# Binder design against molybdenum cofactor guanylyltransferase

The target is molybdenum cofactor guanylyltransferase from Chitiniphilus.

Target sequence: MGGRDKGLLPLAGMALVDRLLRQLRQWPLRQIHLSANRHLDDYAQRGHPVLPDLRPDYPGPLAGIEAGLSACLARRLLVVPCDVPRLPPDLFDALSAALDAGAPLAWAADAARDHPGICLIDRGQLPGLRARLDAGERGVARWQHAAGGCAVRFDFAFDNLNDAATLARQEHAWTD

Starting minibinder sequence: MKEYKLETGARLIVRTDEKGIVHVEVYDPDGEFVLSRVAKIPEEEFVEYSSETFQEDPEDGKVEAIILAN

Computed backbone of the complex, before any changes:
């Protein structure tokens, strides 16, 4: 990423993390954490807790999810990756409804595929996640299925920003 | 009203009634009604109905978020 953290990359003049922070404010969240292992002072300037991984040199998003669940004082943790800069307005209610119906965790899906990095997790899942990380598991979807979670399908296309060409193609959609 | 399809083929319908109470209704893949639960109620109508007298976590029913910024 050219020496810059992905969450700090601008899209139409606004860092990806800031776009997500703005969207998350529409929901009744007790706290919003930022999972980051580099540029901690830059992330901290946003006025939200910055959580490095609890396991140094452990690649993949499960380590960040572990840190979030460990710090979470609420019953549930909503997880969003910074490379999905647009979220549907019903994301929170739909994932919450799945857990209210009994799922231990739920992830988002659209017509194209599952998006395991967009999920809501009951805090009680932390011990099981730790056990899988101890055993070397790195796959978010594999962990979610083993935990007995479910997908929630949205009538919404979740965009992933994977490179500069993708950012350029999507710039018009982000000017607001 | 929002409708969601679960991986089992079941359908989950989130419905806010005229009193502002959020209901979750589940239908099996054949369209048969399975269950209904109150998913969320307006704060002014929230009442603890547990017959157990254990102290509820004051953060119960709340959500925190994390942005994976790596």
């Amino acid at each position: 990423m050219g020496g810059r953290d992905k969450g700090l990359l601008p899209l139409a003049g606004m860092a990806l993390v800031d776009r997500l922070l703005r969207q998350l404010r529409q929901w009744p969240l007790r706290q919003i954490h930022l999972s980051a292992n580099r540029h901690l002072d830059d992330y901290a300037q946003r006025g939200h807790p910055v959580l490095p991984d609890l396991r140094p040199d452990y690649p993949g998003p499960l380590a960040g999810i572990e840190a979030g669940l460990s710090a979470c004082l609420a019953r549930r943790l909503l997880v969003v990756p910074c490379d999905v800069p647009r979220l549907p307005p019903d994301l929170f209610d739909a994932l919450s409804a799945a857990l209210d119906a009994g799922a231990p965790l739920a992830w988002a899906a659209d017509a194209a595929r599952d998006h395991p990095g967009i999920c809501l997790i009951d805090r009680g899942q932390l011990p099981g996640l730790r056990a899988r990380l101890d055993a070397g598991e790195r796959g978010v979807a594999r962990w979610q299925h083993a935990a007995g979670g479910c997908a929630v399908r949205f009538d919404f296309a979740f965009d992933n920003l994977n490179d500069a060409a993708t950012l350029a193609r999507q710039e018009h959609a982000w000017t607001d | 009203m929002k409708e969601y399809k679960l991986e089992t083929g079941a359908r989950l319908i989130v419905r806010t009634d005229e009193k502002g109470i959020v209901h979750v209704e589940v239908y099996d893949p054949d369209g048969e009604f399975v269950l209904s639960r109150v998913a969320k109620i307006p704060e002014e109508e929230f009442v603890e109905y547990s017959s157990e007298t254990f102290q509820e976590d004051p953060e119960d029913g709340k959500v925190e978020a994390i942005i994976l910024a790596n």

All structures here are computed models, and the binding outcomes drawn from them are predictions rather than measurements.

## 1. Glu59Asp/Leu68Ile

Problem: What happens to binding when the binder carries Glu59Asp/Leu68Ile?

Solution: It likely stays put. The shorter Asp59, in a binder loop, loses the salt bridge to target Arg30. In the binder's last strand, Ile68 gives up target Ile65 but keeps the backbone hydrogen bonds to target Val80 and Cys82, which may explain the tolerance. The starting design remains the parent sequence, on which the next edits are made.

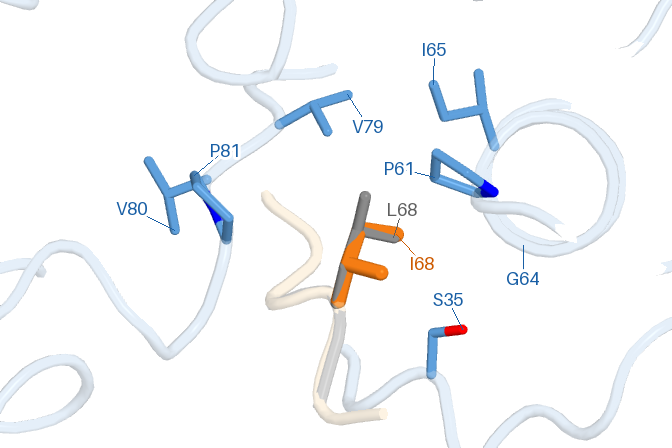
Leu68Ile, with the old side chain in gray, the new one in orange, and target residues including Gly64, Ile65 and Val79 in blue. These views use one predicted model apiece and draw its polar contacts as dashes; the discussion ignores those that don't recur across predictions.

## 2. Ala69Gly

Problem: Where does the Ala69Gly variant land relative to the parent sequence?

Solution: On par, by prediction. Without its methyl group, this binder loop residue keeps its backbone hydrogen bond to target Ser35 but loses those to Gly7 and Tyr43, and the binder shifts. Those bonds appear dispensable here. The edit is not kept.

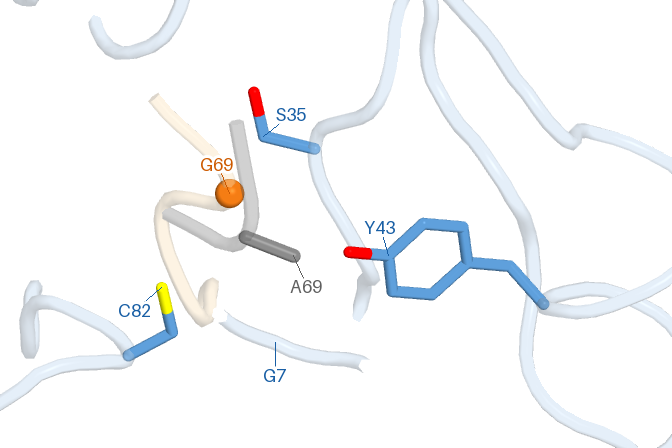
Ala69Gly with target Gly7, Ser35, Tyr43 and Cys82.

## 3. Glu52Arg

Problem: Is binding to the target preserved in the Glu52Arg variant?

Solution: It is predicted to be preserved and greatly improved. Glu52, in the binder's helix, has no lasting target contact, whereas Arg52 rests against target Leu73, despite the like charge of target Arg30 nearby. The binder repositions: its Lys19 forms a salt bridge with target Asp41 and its Ile21 touches that residue, while its Glu64 loses a salt bridge to target Arg30. The gain may come from this new placement. This variant becomes the parent sequence.

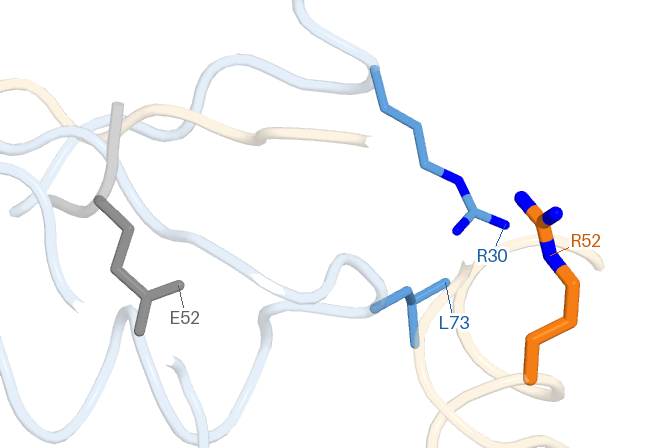
Glu52Arg with target Arg30 and Leu73, the old binder overlaid on the new pose.

## 4. Ser36Pro/Asn70Arg

Problem: What happens to binding in the Ser36Pro/Asn70Arg variant?

Solution: It likely goes down. The binder's terminal Arg70 gains a salt bridge to target Asp53, and its Pro36 meets target Pro52, which serine only grazes. However, proline lacks a backbone NH and may distort the binder's fourth strand, where Leu35 loses contact with target Ser70. Neither edit is kept.

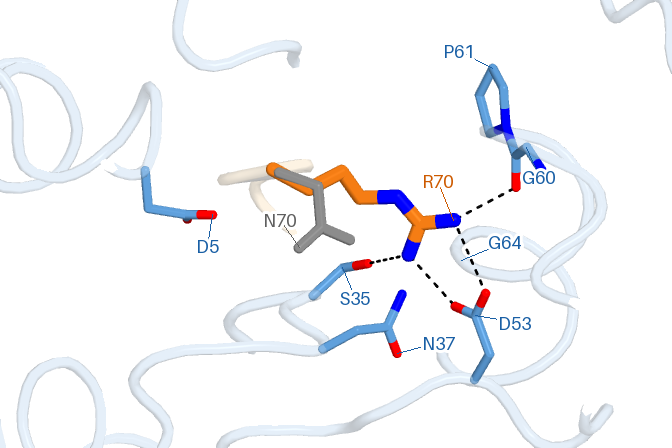
Asn70Arg with target Ser35, Asn37, Asp53 and Gly60.

## 5. Arg37Ile

Problem: Where does the Arg37Ile variant land relative to the parent sequence?

Solution: Far below it, in the models. Either side chain at this fourth-strand position touches target Leu51, but binder Val38, Lys40 and Ile41 now lose contacts with target Val50, Ala44 and Gly47, respectively. A short, branched residue may seat this stretch poorly. The parent sequence stands.

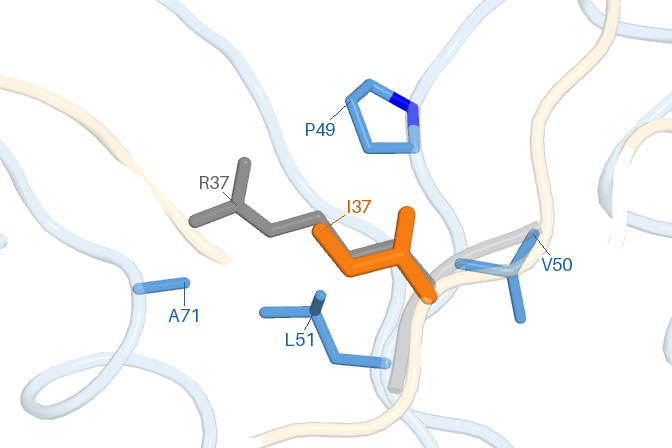
Arg37Ile with target Pro49, Val50, Leu51 and Ala71.

## 6. Phe33Ile/Lys62Phe/Ala65Thr/Ile66Ala

Problem: Is binding preserved in the Phe33Ile/Lys62Phe/Ala65Thr/Ile66Ala variant?

Solution: No, predicted binding falls sharply, and the binder cannot be placed reliably. In the parent sequence, Ala65 pairs with the backbone of target Gln31 and His33, and binder Ile66 with that of target Leu78 and Val80. Binder Phe33 and Lys62 hardly reach the target, so damage to the last strand is plausible, though no edit is isolated. All are discarded.

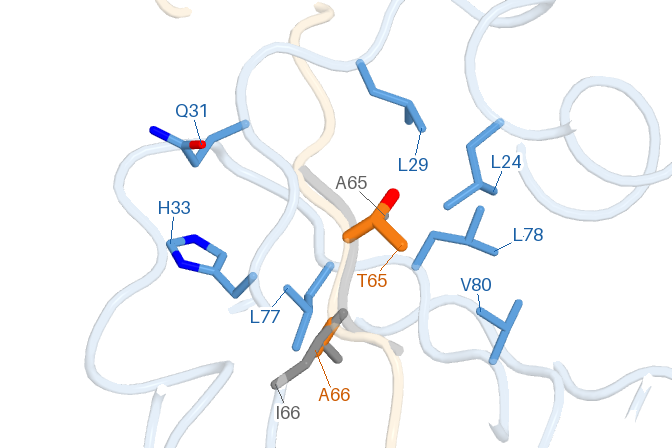
Ile66Ala/Ala65Thr with target Leu29, Gln31, His33, Leu78 and Val80.

## 7. Asn70Arg

Problem: What happens to binding with Asn70Arg alone?

Solution: It likely stays about the same. The binder's last residue trades a hydrogen bond to target Asn37 for bonds to target Ser35 and Gly60 and a salt bridge with Asp53. Lost packing on target Leu51 and Ile65 may offset these gains. The result points to Ser36Pro as the liability in variant 4. The parent sequence is unchanged.

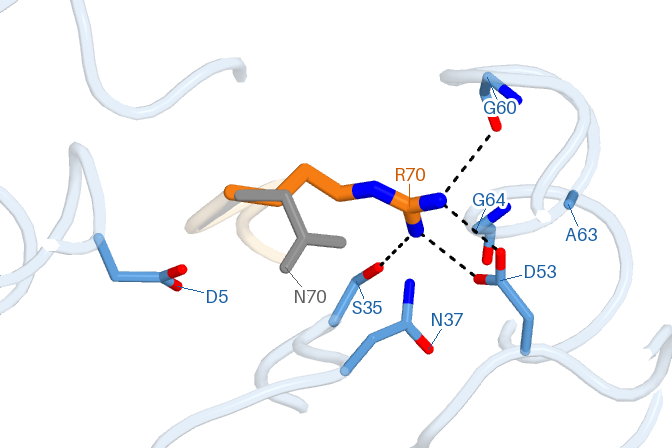
Asn70Arg with target Ser35, Asn37, Asp53 and Gly60.

## 8. Val38Met/Glu64Tyr/Ile66Val/Asn70Arg

Problem: Where does Val38Met/Glu64Tyr/Ile66Val/Asn70Arg land relative to the parent sequence?

Solution: It is predicted to land below it. Binder Met38 adds contact with target Leu40, binder Val66 keeps its strand pairing, and binder Arg70 again reaches target Asp53. Binder Tyr64 lies against target His33 and Leu73 but lacks glutamate's hydrogen bonds to them, one possible cause among these simultaneous changes. The variant is dropped.

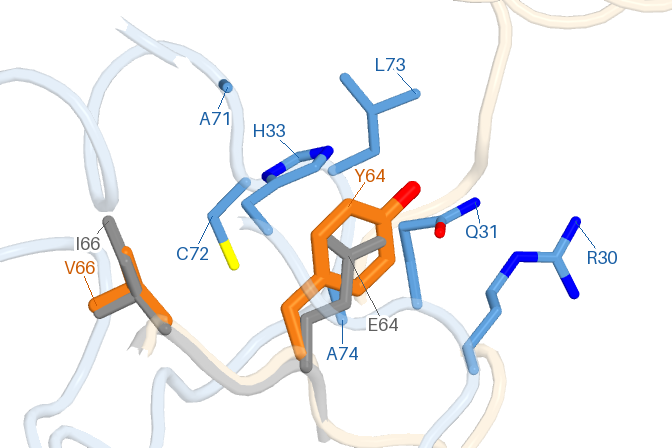
Glu64Tyr/Ile66Val with target Arg30, Gln31, His33 and Leu73.

## 9. Ser36Val/Lys40Tyr/Lys62Asn/Ile67Thr

Problem: Is binding preserved in the Ser36Val/Lys40Tyr/Lys62Asn/Ile67Thr variant?

Solution: No, it is expected to be much weaker. Binder Ile67 fills a hydrophobic pocket that includes target Val17, Leu20, Leu24, Leu34 and Val80, while polar threonine packs only against Leu20 and Leu34. Binder Tyr40 also loses lysine's hydrogen bonds to target Ala44 and Gln45. Either loss could outweigh the new backbone bonds from binder Asn62 to target Arg75 and Arg76. Nothing carries forward.

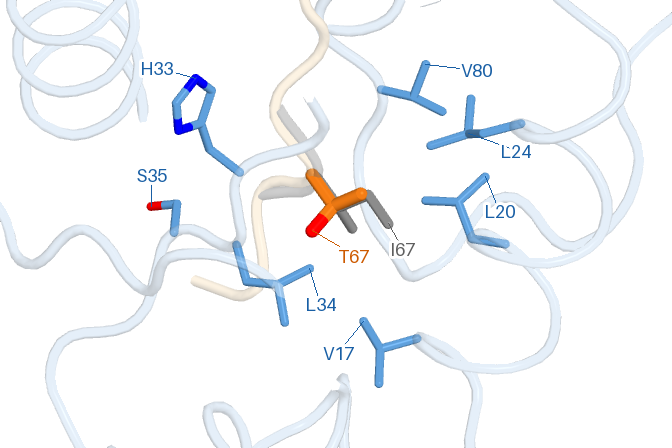
Ile67Thr with target Val17, Leu20, Leu24, Leu34 and Val80.

## 10. Ala39Trp/Thr53Ser/Val63Met/Glu64Gln

Problem: What happens to binding in the Ala39Trp/Thr53Ser/Val63Met/Glu64Gln variant?

Solution: It likely drops steeply. In the parent sequence, Ala39 and Thr53 only brush the target, Val63 nestles against target Leu29, Arg76 and Phe92, and binder Glu64 hydrogen-bonds to target His33. The variant yields no trustworthy complex, so contacts cannot show which edit does the harm. The parent sequence stays.

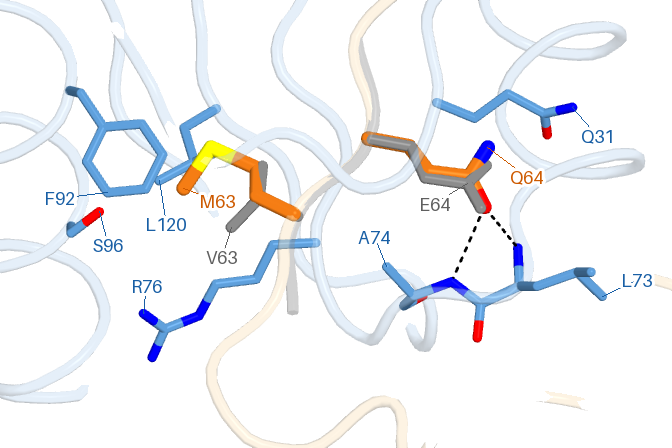
Glu64Gln/Val63Met with target Gln31, Leu73, Arg76 and Phe92.

## 11. Lys40Glu/Ala65Leu

Problem: Where does the Lys40Glu/Ala65Leu variant land relative to the parent sequence?

Solution: Far below it, by prediction. Binder Glu40 loses the loop's hold on target Ala44 and Gln45. Binder Leu65 reaches further than alanine, to target Leu24 and Val80, but the binder shifts and leaves target Asp41. The released loop, the added bulk or both may be responsible. Neither edit is kept.

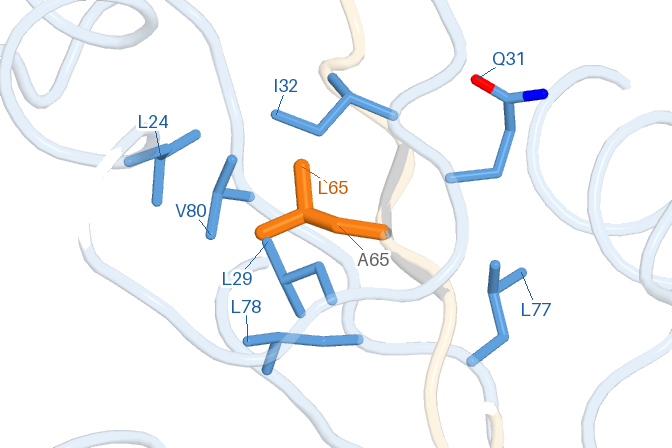
Ala65Leu with target Leu24, Leu29, Leu78 and Val80.

## 12. Ile41Pro/Glu59Asp

Problem: Is binding preserved in the Ile41Pro/Glu59Asp variant?

Solution: No, computed binding is greatly reduced. Binder Pro41 loses isoleucine's contact with target Gly47, binder Asp59 loses the salt bridge to target Arg30, and the binder moves off target Asp41. Glu59Asp is tolerated in variant 1, so suspicion falls on proline restricting the loop, although that comparison involves a different parent sequence. Both edits are discarded.

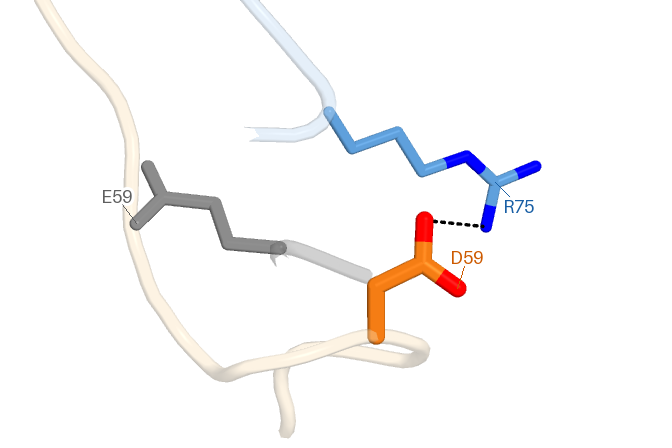
Glu59Asp with target Arg75, the old binder overlaid on the new pose.

## 13. Val38Met/Asp57Glu/Ile67Val/Asn70Arg

Problem: What happens to binding in the Val38Met/Asp57Glu/Ile67Val/Asn70Arg variant?

Solution: It likely goes up. The binder's longer Met38 reaches target Leu40 and Ala44 while keeping its backbone bond to target Val50. Binder Arg70 forms a salt bridge with target Asp53, and binder Glu57 just grazes target Leu73. Binder Val67 touches less of the pocket than isoleucine but stays nonpolar and keeps the strand paired. No single edit can be credited, and all enter the parent sequence.

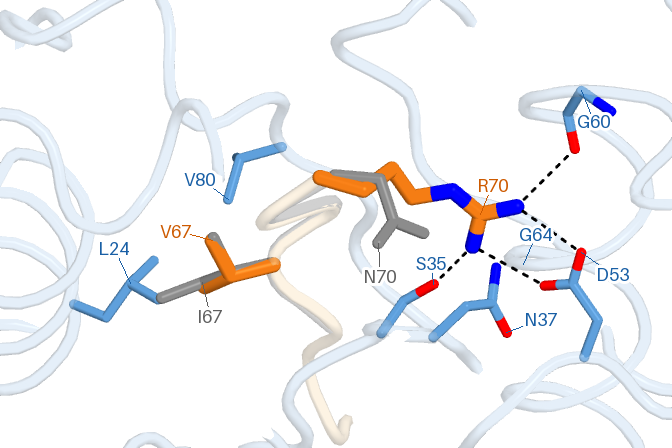
Ile67Val/Asn70Arg with target Leu24, Ser35, Asp53, Gly60 and Val80.

## 14. Arg37Ile

Problem: Where does Arg37Ile land relative to this new parent sequence?

Solution: Far below it, the models say. Binder Arg37 now touches target Leu51 and hydrogen-bonds to the backbone of target Ala71. Isoleucine keeps neither contact, and the binder also lets go of target Asp41. As in variant 5, it may lack the necessary reach. The edit is dropped.

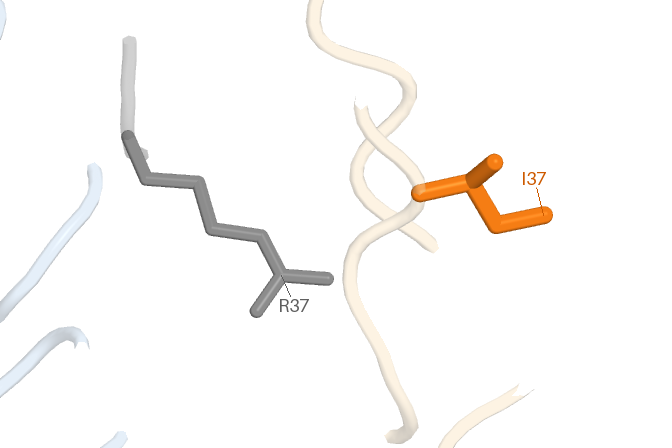
Arg37Ile, with the old binder overlaid on the new pose.

## 15. Arg37Ile/Thr53Asn/Glu64Tyr/Ala65Val

Problem: Is binding preserved in the Arg37Ile/Thr53Asn/Glu64Tyr/Ala65Val variant?

Solution: No, a large reduction is predicted. Binder Ile37 loses the hydrogen bond to target Ala71, although binder Asn53 gains one there. Binder Tyr64 forfeits glutamate's side-chain hydrogen bonds, while binder Val65 keeps alanine's partners. Arg37Ile is very damaging alone and could account for the result, leaving the other effects uncertain. None is kept.

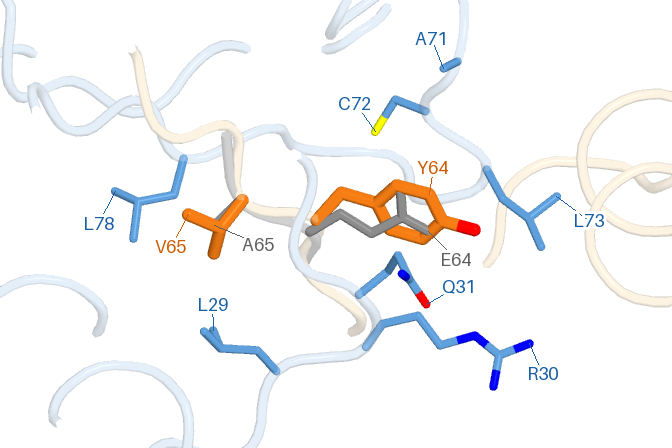
Glu64Tyr/Ala65Val with target Leu29, Arg30, Gln31, Leu73 and Leu78.

## 16. Thr8Asn/Arg37Trp

Problem: What happens to binding in the Thr8Asn/Arg37Trp variant?

Solution: It likely goes up. Binder Trp37 gives up arginine's hydrogen bond but spreads its broad ring across target His33, Pro49, Leu51 and Ala71, and binder Leu35 also gains target Leu51. Binder position 8 has no stable target contact before or after, so tryptophan is the probable contributor, though it is not tested alone. This largely nonpolar patch seems to reward coverage without requiring charge. Both edits join the parent sequence.

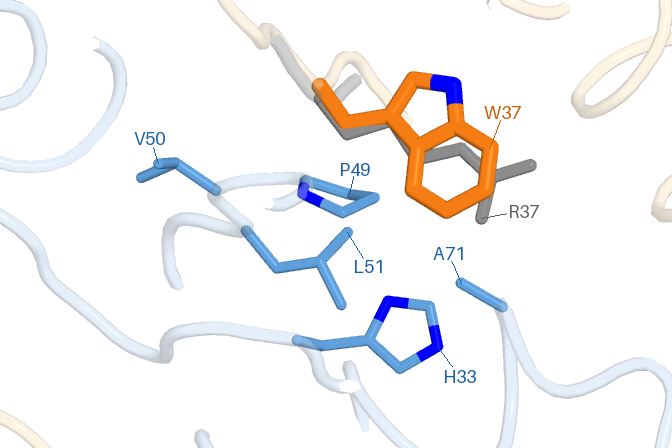
Arg37Trp with target His33, Pro49, Leu51 and Ala71.

## 17. Glu64Met/Ala65Gln/Val67Leu/Leu68Pro

Problem: Where does Glu64Met/Ala65Gln/Val67Leu/Leu68Pro land relative to the parent sequence?

Solution: It is predicted far below, with no dependable binding arrangement. In the parent sequence, each edited position makes backbone hydrogen bonds to the target. Binder Pro68 cannot donate such a bond where leucine pairs with target Val80 and Cys82, and binder Gln65 would bring a polar group toward target Leu29, Ile32 and Leu78. These causes are plausible but unproven. The variant is discarded.

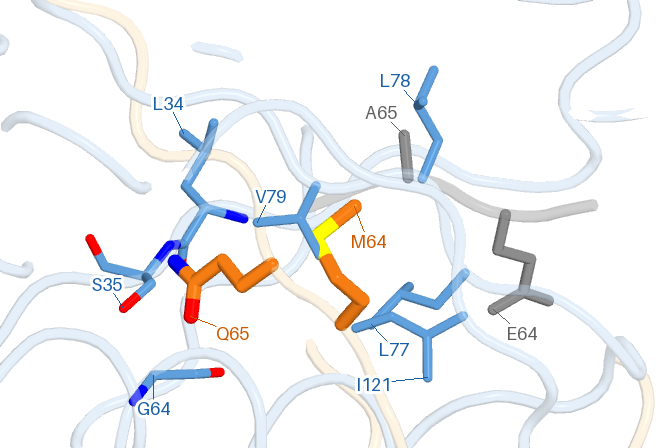
Glu64Met/Ala65Gln overlaid on the earlier design's pose, with target Leu34, Ser35, Leu77, Leu78 and Val79.

## 18. Ala69Arg

Problem: Is binding preserved in the Ala69Arg variant?

Solution: No, it is expected to be far weaker. Binder Arg69 gains a salt bridge to target Asp53 but loses alanine's bonds to target Gly7 and Tyr43. Glycine loses those without penalty in variant 2, so rearrangement around the bulky arginine is a likelier cause. In keeping with this, binder Leu35 leaves target Leu51 and Ser70, and binder Trp37 leaves target His33. The edit is not kept.

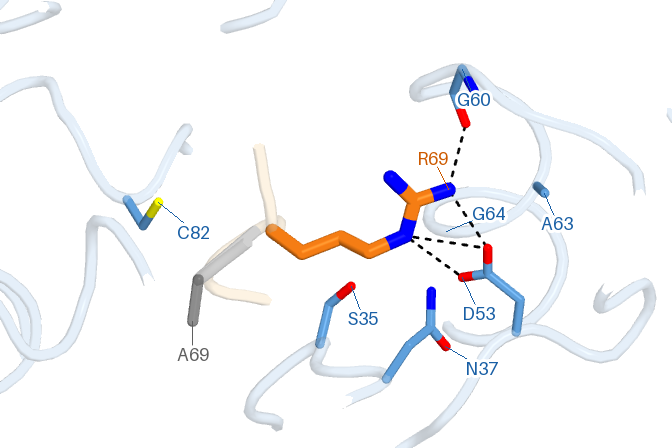
Ala69Arg with target Ser35, Asn37, Asp53 and Gly60.

## What the target wants from a binder

The best design is variant 16, which carries Thr8Asn/Arg37Trp/Val38Met/Glu52Arg/Asp57Glu/Ile67Val/Asn70Arg. Its interface is modeled with confidence, and it is predicted to bind far better than the starting design.

Final sequence: MKEYKLENGARLIVRTDEKGIVHVEVYDPDGEFVLSWMAKIPEEEFVEYSSRTFQEEPEDGKVEAIVLAR

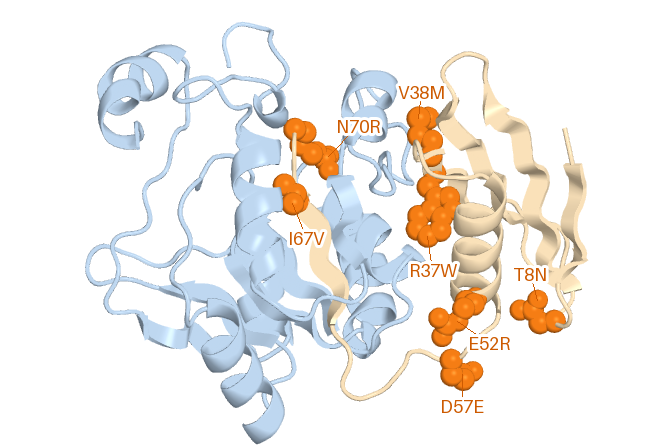
The final complex, with the target in pale blue, the binder in pale orange and side chains that differ from the start as orange spheres.

The predictions favor a binder strand, positions 63 to 68, that pairs with target residues 30 to 35 on one side and 76 to 82 on the other. Along it, they favor hydrogen-bonding Glu64, small Ala65 and nonpolar side chains at 63, 66, 67 and 68, though this evidence comes from combined edits.

Another binder strand pairs with target Val50 and does best with a large side chain at 37, especially tryptophan. Just beyond it, binder Lys40 and Ile41 hold target Ala44, Gln45 and Gly47. Arginine at binder position 52 gives the clearest predicted gain from a single edit, while Met38 and Arg70 are favored only as part of a group.

The predictions argue against isoleucine at binder position 37 and arginine at 69 and, less certainly, against proline at 36, 41 or 68, larger residues at 65, a polar residue at 67 and replacement of Lys40. A new salt bridge does not by itself ensure better predicted binding, particularly when packing is lost elsewhere.